Client: The target is a DJ-1/PfpI domain-containing protein from Bacteroidota, possibly just one domain of it: MSDYDAVFIPGGAWYPDNLRYDKDVIKFIRDFNQSGKLIAAICHAPVVLASADILKGRKLTGYWNIQVDLKNAGATVLEQPVVTDGNLITSRHPIDVADFSRAVEGRLRKK

The starting binder is this nanobody: DVQLQASGGGSVQAGGSLRLSCVASQNISDIPAEGWYRQVPGSQRERVALILGDSPGYAGSVEGRFTISRDNAKNSIYLQMNNLKPEDSAVYYCRALGRDSYWGQGTQVTVSS

Computed backbone of the complex, before any changes:
């Protein structure tokens, strides 16, 4: 997963909030998305994608308390354990991590 | 707070290689982003490489020549620099982006033609 084919953005309230403010992280995310490589984000991590301005017209999910922010950023938010939309795989909470991991592994195997 | 110590700089001829090391004062396995930056006198510090999660990204000027890596067992971040050019001469700084931005003190790289 770490060999330039995917980026895995960790959850929690603290780290995504700091990551989303950093211009180099935001550029990294935009470049990764433009290349079509997998972006995997769980829990609060999808707020980083909102700050990177890549959610307009996309389907995704995230931790319940940020879902309204994702919707306001132009996403269609689905209340599911895992949502896959092209190069974007998102999940709600660590309780959904098994489903999330299966989706990520499935996508990486098809490359 | 995380304290970072950068080392491994030096003087090399163009075409040569160097490996920079950055040792953290504590475990960095849960820090989401780490990187290497460089600065020449009179210019702003620029990003050379960044790891987000486990995925690296590079500035265009170094892609294909530089490799960033992390060794969690040693609390270390590395920059392997191959095919060095005089324009790579700079002070190189490591960075960890956790609760705050933590910076190393820098290590000088000088590439002679």
């Amino acid at each position: 997963m770490s060999d330039y084919d995917a980026v895995f953005i960790p959850g929690g309230a603290w780290y995504p909030d700091n990551l989303r403010y950093d211009k180099d992280v935001i550029k990294f995310i935009r470049d990764f998305n433009q290349s079509g490589k997998l972006i995997a984000a769980i829990c609060h991590a999808p707020v980083v994608l909102a700050s990177a301005d890549i959610l307009k017209g996309r389907k995704l999910t995230g931790y319940w308390n940020i879902q309204v922010d994702l919707k306001n950023a132009g996403a269609t938010v689905l209340e599911q354990p895992v949502v896959t939309d092209g190069n974007l795989i998102t999940s709600r909470h660590p309780i959904d991590v098994a489903d999330f991991s299966r989706a990520v592994e499935g996508r990486l195997r098809k490359k | 707070d995380v304290q970072l110590q950068a080392s491994g700089g030096g003087s090399v001829q163009a075409g040569g290689s160097l490996r920079l090391s950055c040792v953290a004062s504590q475990n960095i396995s849960d820090i989401p982003a780490e990187g290497w930056y460089r600065q020449v006198p009179g210019s702003q510090r620029e990003r050379v490489a960044l790891i987000l999660g486990d995925s690296p990204g590079y500035a265009g000027s170094v892609e294909g020549r530089f490799t960033i890596s992390r060794d969690n067992a040693k609390n270390s971040i590395y920059l392997q620099m191959n095919n060095l050019k005089p324009e790579d001469s700079a002070v190189y700084y490591c960075r960890a982006l956790g609760r705050d931005s933590y910076w190393g003190q820098g290590t000088q790289v000088t590439v002679s033609s």

How does it sit?

Consultant: Numbering runs sequentially along each chain, not by an antibody scheme. In the binder's CDR2, L50 and L52 cover a hydrophobic patch including target V7, V25 and F28. In CDR1, P32 rests on target P10, Y15 and L19. In CDR3, R95 forms salt bridges with target D22 and D24, and R99 lies against target W14. Framework Y37 and R47 also meet target D24. Every structure and outcome here is a computed prediction, with no laboratory measurement behind it.

Client: How does a variant with L50->F, P56->K, Y58->F and R95->Q compare with the start in affinity?

Consultant: L50 touches target D24, V25 and F28, P56 meets target Y4, R95 holds the salt bridges, and Y58 has no steady partner. Predicted affinity falls far short, and no reliable pose emerges. Losing the charge pairing is one plausible cause.

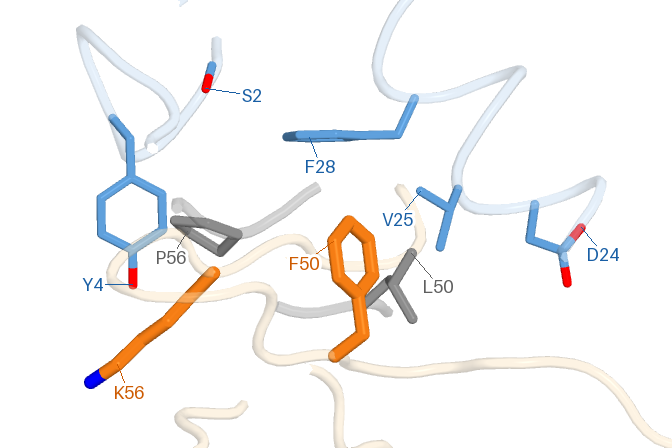
L50->F and P56->K near target Y4, D24 and F28, with old side chains gray, new ones orange and target residues blue. In every panel, a dashed line is a polar contact in that particular model; the text goes by what most predictions agree on, which may be fewer bonds.

Client: If G57->N and D100->G are made, does binding suffer?

Consultant: G57 only grazes target F28, and D100 has no lasting contact. No, predicted binding improves, making this the working design. N57 lies against target F28 and G100 brushes target N18, though binder R47 now nears the like-charged target K27. Added packing may help, as may removing an acid near an acidic surface.

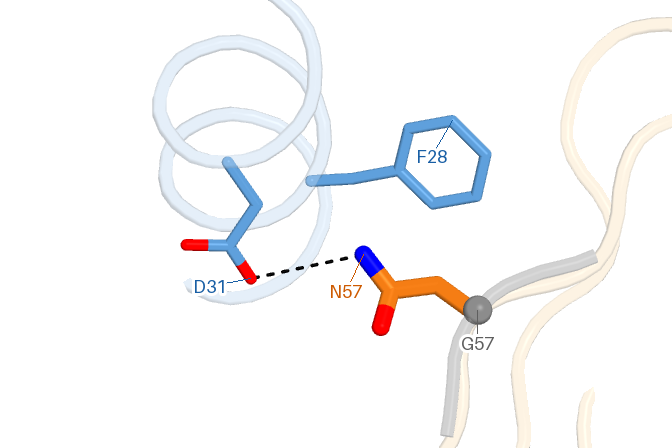
G57->N beside target F28 and D31.

Client: How does binding shift with D30->E, G53->R, Y58->F and R99->G?

Consultant: D30 and R99 make backbone hydrogen bonds to target Y15 and N18 respectively, R99 covers target W14, and G53 skims target F8. Binding is predicted to weaken sharply, with no settled pose. Glycine cannot cover a tryptophan ring, which may contribute.

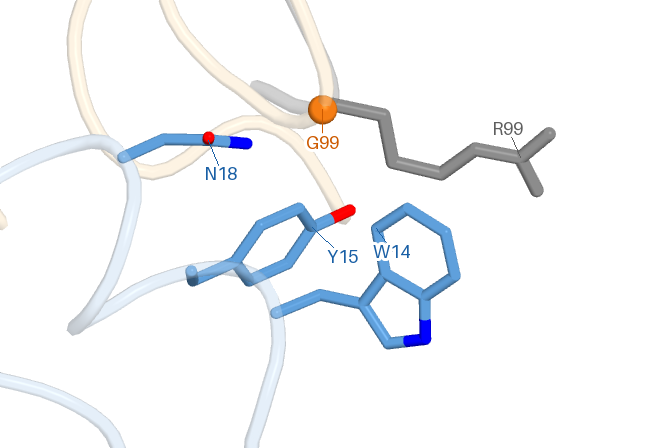
R99->G overlaid on the earlier pose, near target W14, Y15 and N18.

Client: Is binding worse or better with A33->L, P56->V and L97->K?

Consultant: A33 brushes target L19, P56 meets target Y4, and L97 contacts target L19 and D22. Much worse, by prediction. There is no dependable pose to explain it, though leucine may be too bulky at position 33.

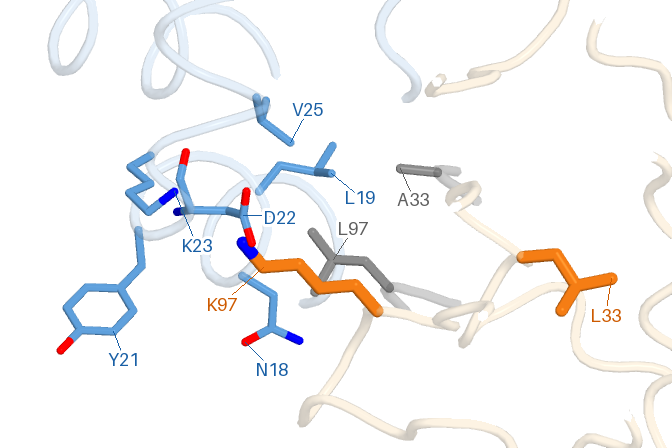
L97->K and A33->L overlaid on the earlier pose, near target L19, D22 and V25.

Client: What do you expect from S55->L, N57->V, Y58->F and G98->V?

Consultant: S55 hydrogen-bonds to the target A6 backbone and touches target V7, N57 meets target F28, and the G98 backbone bonds to target N18. Expect far weaker binding. The placement becomes uncertain, perhaps because bulkier side chains crowd loops that run close to the target.

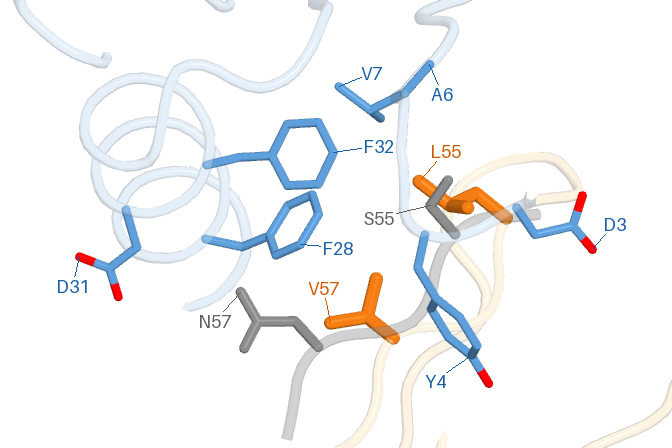
S55->L and N57->V near target A6, V7 and F28.

Client: Explain what L52->I, P56->R, Y58->Q and R99->F do to binding.

Consultant: L52 nestles among target V7, L19, F28 and I29, while P56 and R99 meet target Y4 and W14 respectively. The changes severely impair predicted binding and leave no trustworthy pose. Isoleucine branches nearer the backbone than leucine and may fit the patch poorly, but it is only one suspect.

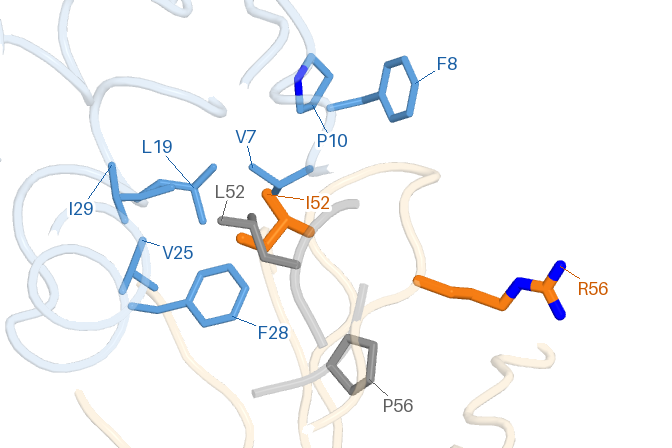
L52->I and P56->R, with target V7, L19, F28 and I29.

Client: How does L50->R with D54->R compare with the working design?

Consultant: L50 sits against target D24 and V25, and D54 grazes target Y4. Modelled affinity falls far below it, with no convincing pose. Despite the nearby acid, position 50 may need a nonpolar side chain.

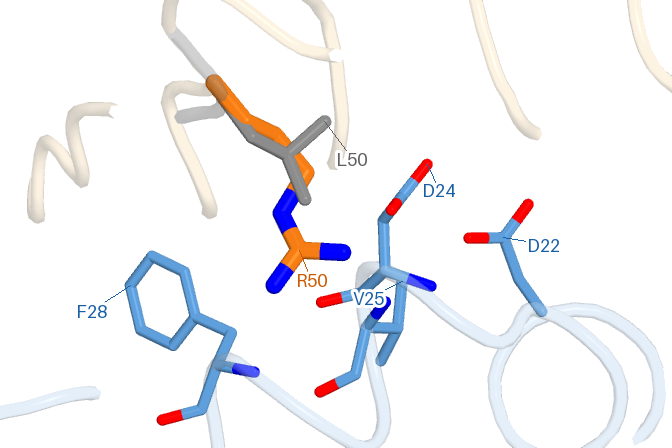
L50->R overlaid on the earlier pose, near target D24, V25 and F28.

Client: Does binding suffer if L50->R comes with L97->D and G98->P instead?

Consultant: Besides the L50 contacts, this involves L97 against target L19 and D22, and the G98 bond to target N18. Yes, predicted binding suffers badly, and the pose is unresolved. Aspartate may repel target D22, and proline restricts the backbone, so R50 need not be the only cause.

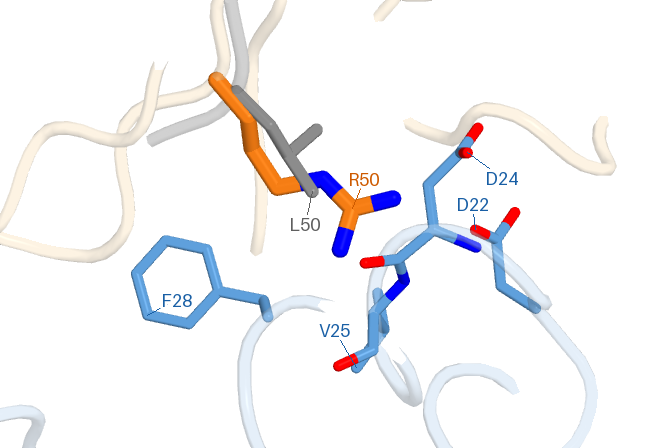
L50->R placed on the earlier pose, beside target D22, D24 and V25.

Client: How does binding shift with G53->F, P56->V and L97->K?

Consultant: G53 hardly reaches target F8, P56 meets target Y4, and L97 touches target L19 and D22. Predicted binding strengthens, and this becomes the working design. F53 settles against target I9, P10 and L19, V56 meets target M1, and K97 lies against target D22. Neighboring CDR2 residues gain contacts, while a few others go, including the G98 bond to target N18.

The ring probably fills an empty hydrophobic space. The other two changes also appear in the much poorer A33->L variant, so the difference lies in gaining F53, keeping A33, or both.

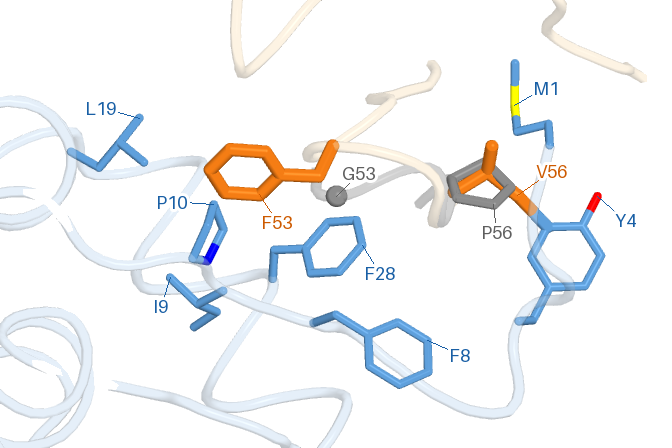
P56->V and G53->F near target M1, I9, P10 and L19.

Client: Is binding worse or better with D30->E, E34->L, D54->N and S55->G?

Consultant: D30 bonds to target Y15, E34 has no steady contact, and D54 pairs backbones with target S2. S55 bonds to target A6 and touches target V7, F28 and F32. Better, by prediction, so all four carry forward. N54 hydrogen-bonds to the backbone of target A6 and F8, G55 only skims the surface, E30 keeps the backbone bond, and L34 has no regular partner. An amide can both donate and accept hydrogen bonds, which may suit this strand, though its share is not isolated.

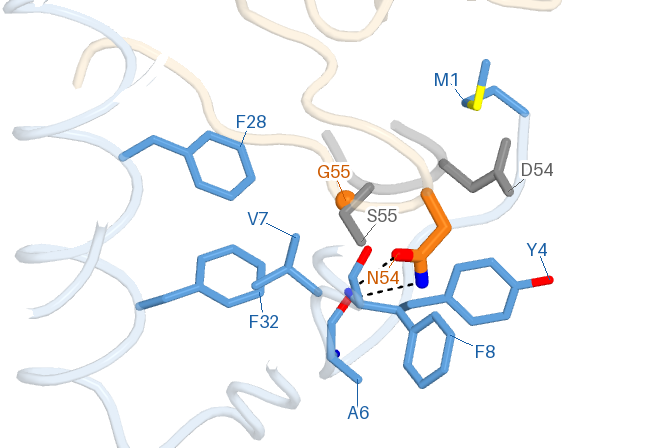
S55->G and D54->N beside target A6, V7 and F8.

Client: What do you expect from E30->Y, L50->I, L52->F and G55->V?

Consultant: E30 bonds to target Y15, L50 now touches target D24 and F28, and L52 covers target V7, V25 and F28, with G55 close by. Expect much weaker binding. No clear pose remains, possibly because three reshaped side chains compete for room around target F28.

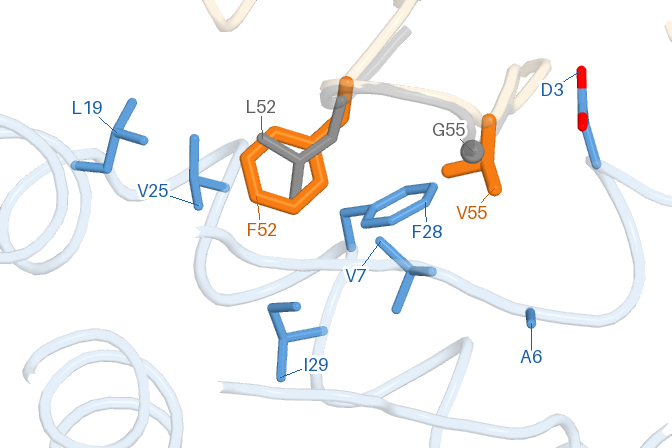
L52->F and G55->V near target V7, V25 and F28.

Client: Explain what A33->W, L50->K and R99->W do.

Consultant: A33 brushes target V25, L50 meets target D24 and F28, and R99 rests on target W14. They greatly impair modelled binding, leaving no firm placement. Crowding at position 33 or a partly buried charge at 50 could be responsible.

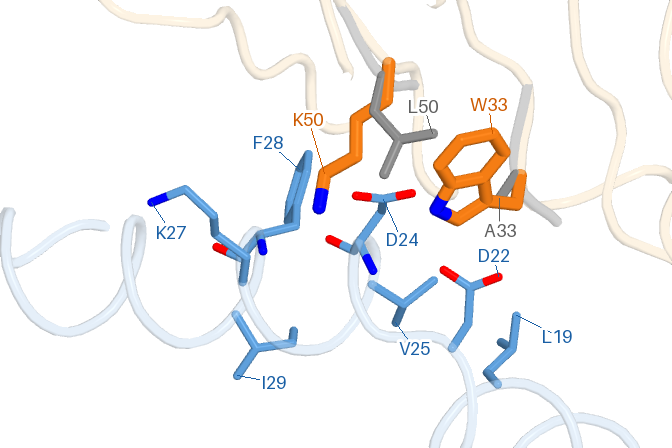
L50->K and A33->W overlaid on the earlier pose, near target D24, V25 and F28.

Client: How does a variant with L50->V, L52->I, N54->D and V56->T compare?

Consultant: Both leucines touch target F28, N54 bonds to the target strand, and V56 grazes target M1, F28 and F32. Predicted affinity falls far short of the working design, without a reliable pose. Leucine's shape may matter beyond its hydrophobicity, and aspartate lacks the amide's hydrogen-bond donor.

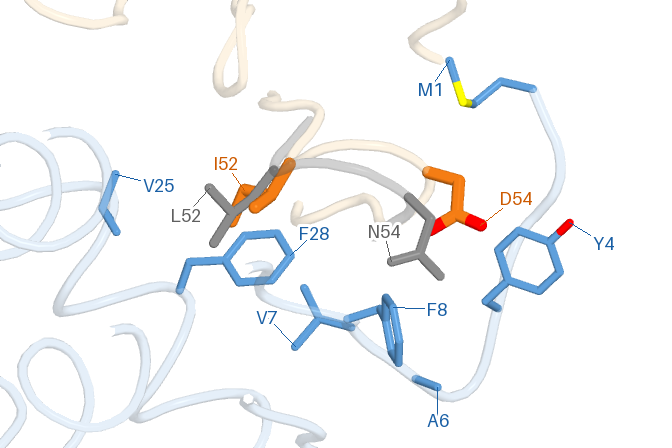
L52->I and N54->D overlaid on the earlier pose, near target A6, V7, F8 and F28.

Client: If E30->Y, G55->A, V56->I and G98->A are made, does binding suffer?

Consultant: E30 bonds to target Y15, G55 and V56 skim target F28 and F32, and G98 brushes target N18. No, predicted binding holds about steady, and the working design stays. A55 contacts target V7, F28 and F32, I56 reaches target Y4, and A98 still brushes target N18. Y30 keeps the bond, presumably because it uses the backbone. The added contacts bring no clear gain.

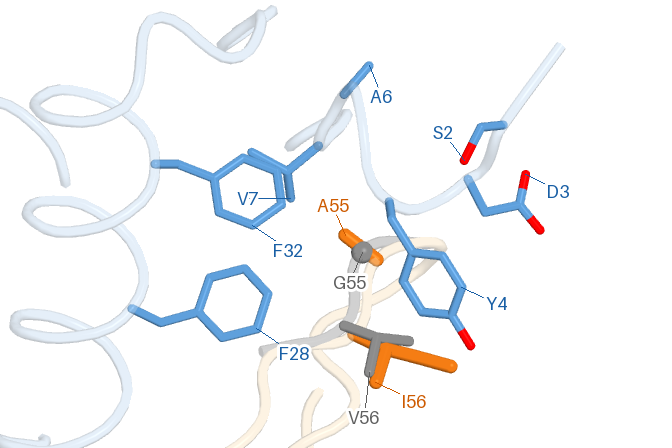
G55->A and V56->I near target Y4, V7, F28 and F32.

Client: How does binding shift with G55->Y and R95->Y?

Consultant: G55 lightly touches target A6, V7, F28 and F32, and R95 pairs with target D22 and D24. Computed binding weakens greatly, and no pose is credible. Tyrosine cannot replace the salt bridges and may be too large at position 55.

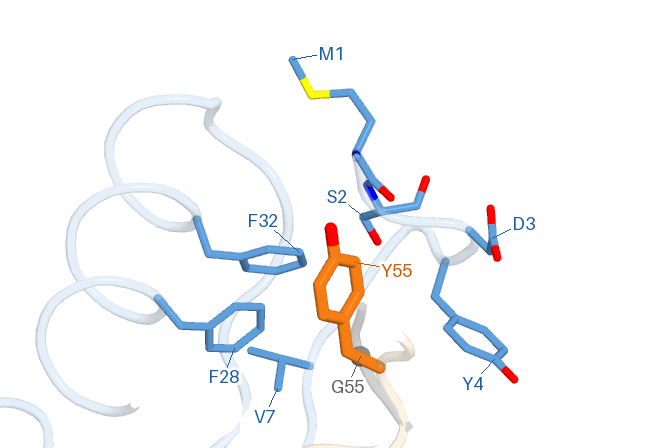
G55->Y near target Y4, V7, F28 and F32.

Client: Is binding worse or better with E30->M, P32->I, L50->Y and N54->W?

Consultant: E30 and P32 meet target Y15, L50 touches target D24 and F28, and N54 bonds to target A6 and F8. Far worse, as modelled, with the placement in doubt. Losing the amide's strand bonds while adding two large rings is a plausible reason.

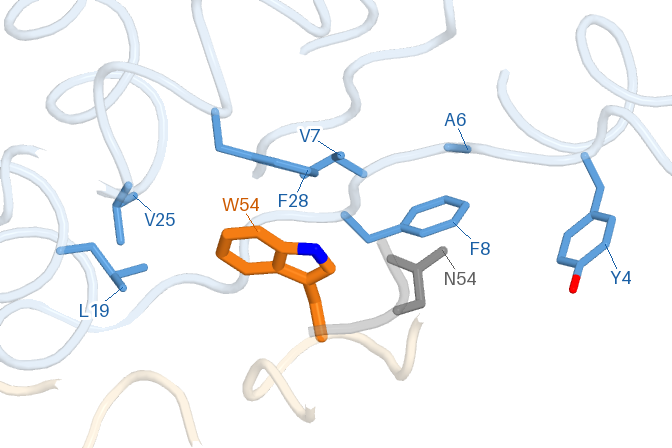
N54->W beside target A6, V7 and F8.

Client: What do you expect from L52->F with R99->V?

Consultant: L52 covers target V7, V25 and F28, and R99 lies on target W14. Expect weaker binding. F52 keeps those partners and adds target I9, L19 and I29, while V99 touches target W14 and Y15. The contacts do not explain the decline: touching more residues need not mean fitting better.

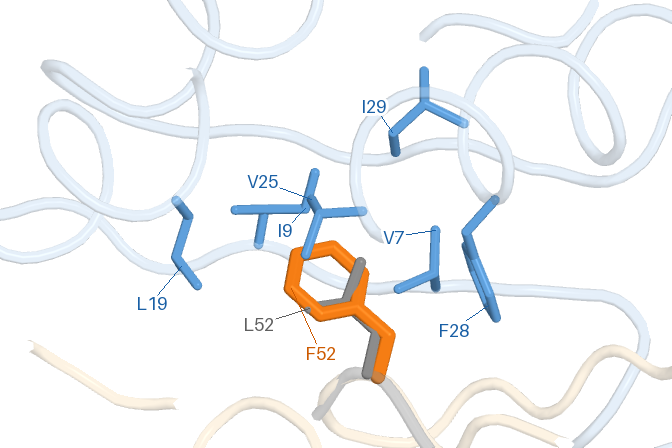
L52->F among target V7, I9, L19, V25, F28 and I29.

Client: Explain what P32->A, V56->Y, N57->K and R99->V do.

Consultant: P32 rests on target Y15 and L19, V56 grazes target M1, and R99 covers target W14. N57 touches target F28 and now hydrogen-bonds to target D31. The changes strongly impair predicted binding, and no definite pose appears. Disturbing contacts in all three loops together may be too much.

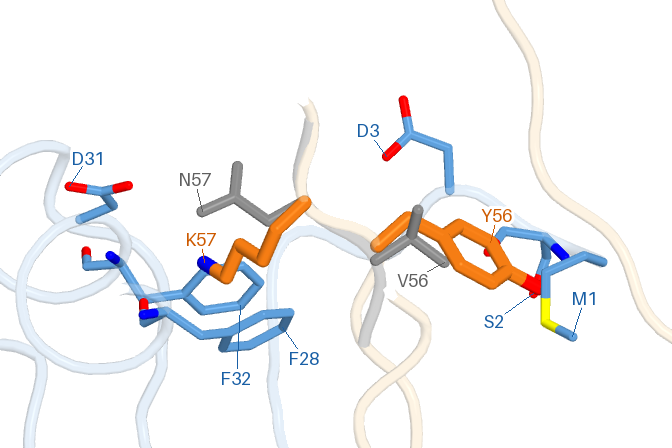
N57->K and V56->Y overlaid on the earlier pose, near target F28, D31 and F32.

Client: Which design comes out best overall?

Consultant: The working design, carrying D30->E, E34->L, G53->F, D54->N, S55->G, P56->V, G57->N, L97->K and D100->G: DVQLQASGGGSVQAGGSLRLSCVASQNISEIPALGWYRQVPGSQRERVALILFNGVNYAGSVEGRFTISRDNAKNSIYLQMNNLKPEDSAVYYCRAKGRGSYWGQGTQVTVSS

It is predicted to bind far better than the start, with moderate confidence in the modelled interface.

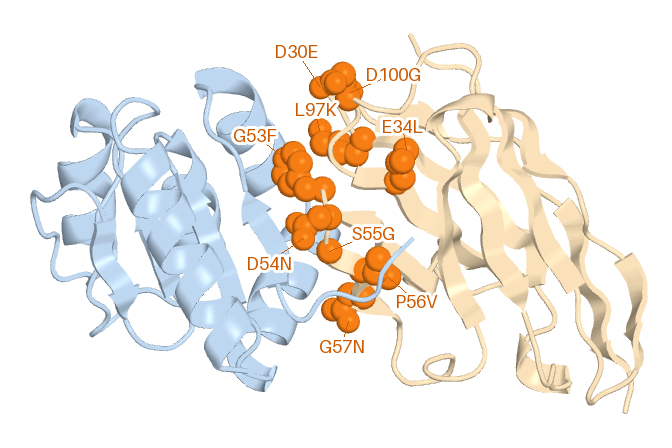
The final complex, with the target pale blue, the binder pale orange and side chains that differ from the start as orange spheres.

Client: What does this target want from a binder?

Consultant: The predictions favor a hydrophobic CDR2 center, with leucines at 50 and 52 against target F28 and an aromatic ring at 53 over target I9, P10 and L19. Around it they favor amides: N54 for the target's strand backbone and N57 for target F28 and D31. Binder R95 and K97 bring positive charge to the target's D22 and D24 patch, supported by framework Y37 and R47, while binder P32 covers target Y15 and R99 covers target W14.

Binder positions 30 and 56 allow some variety. The predictions argue against bulk at 33 or 55, and against replacing P32, L50, L52, R95 or R99, with even similar side chains faring badly in place of the leucines. Since the changes always come in groups, each of these preferences remains an inference.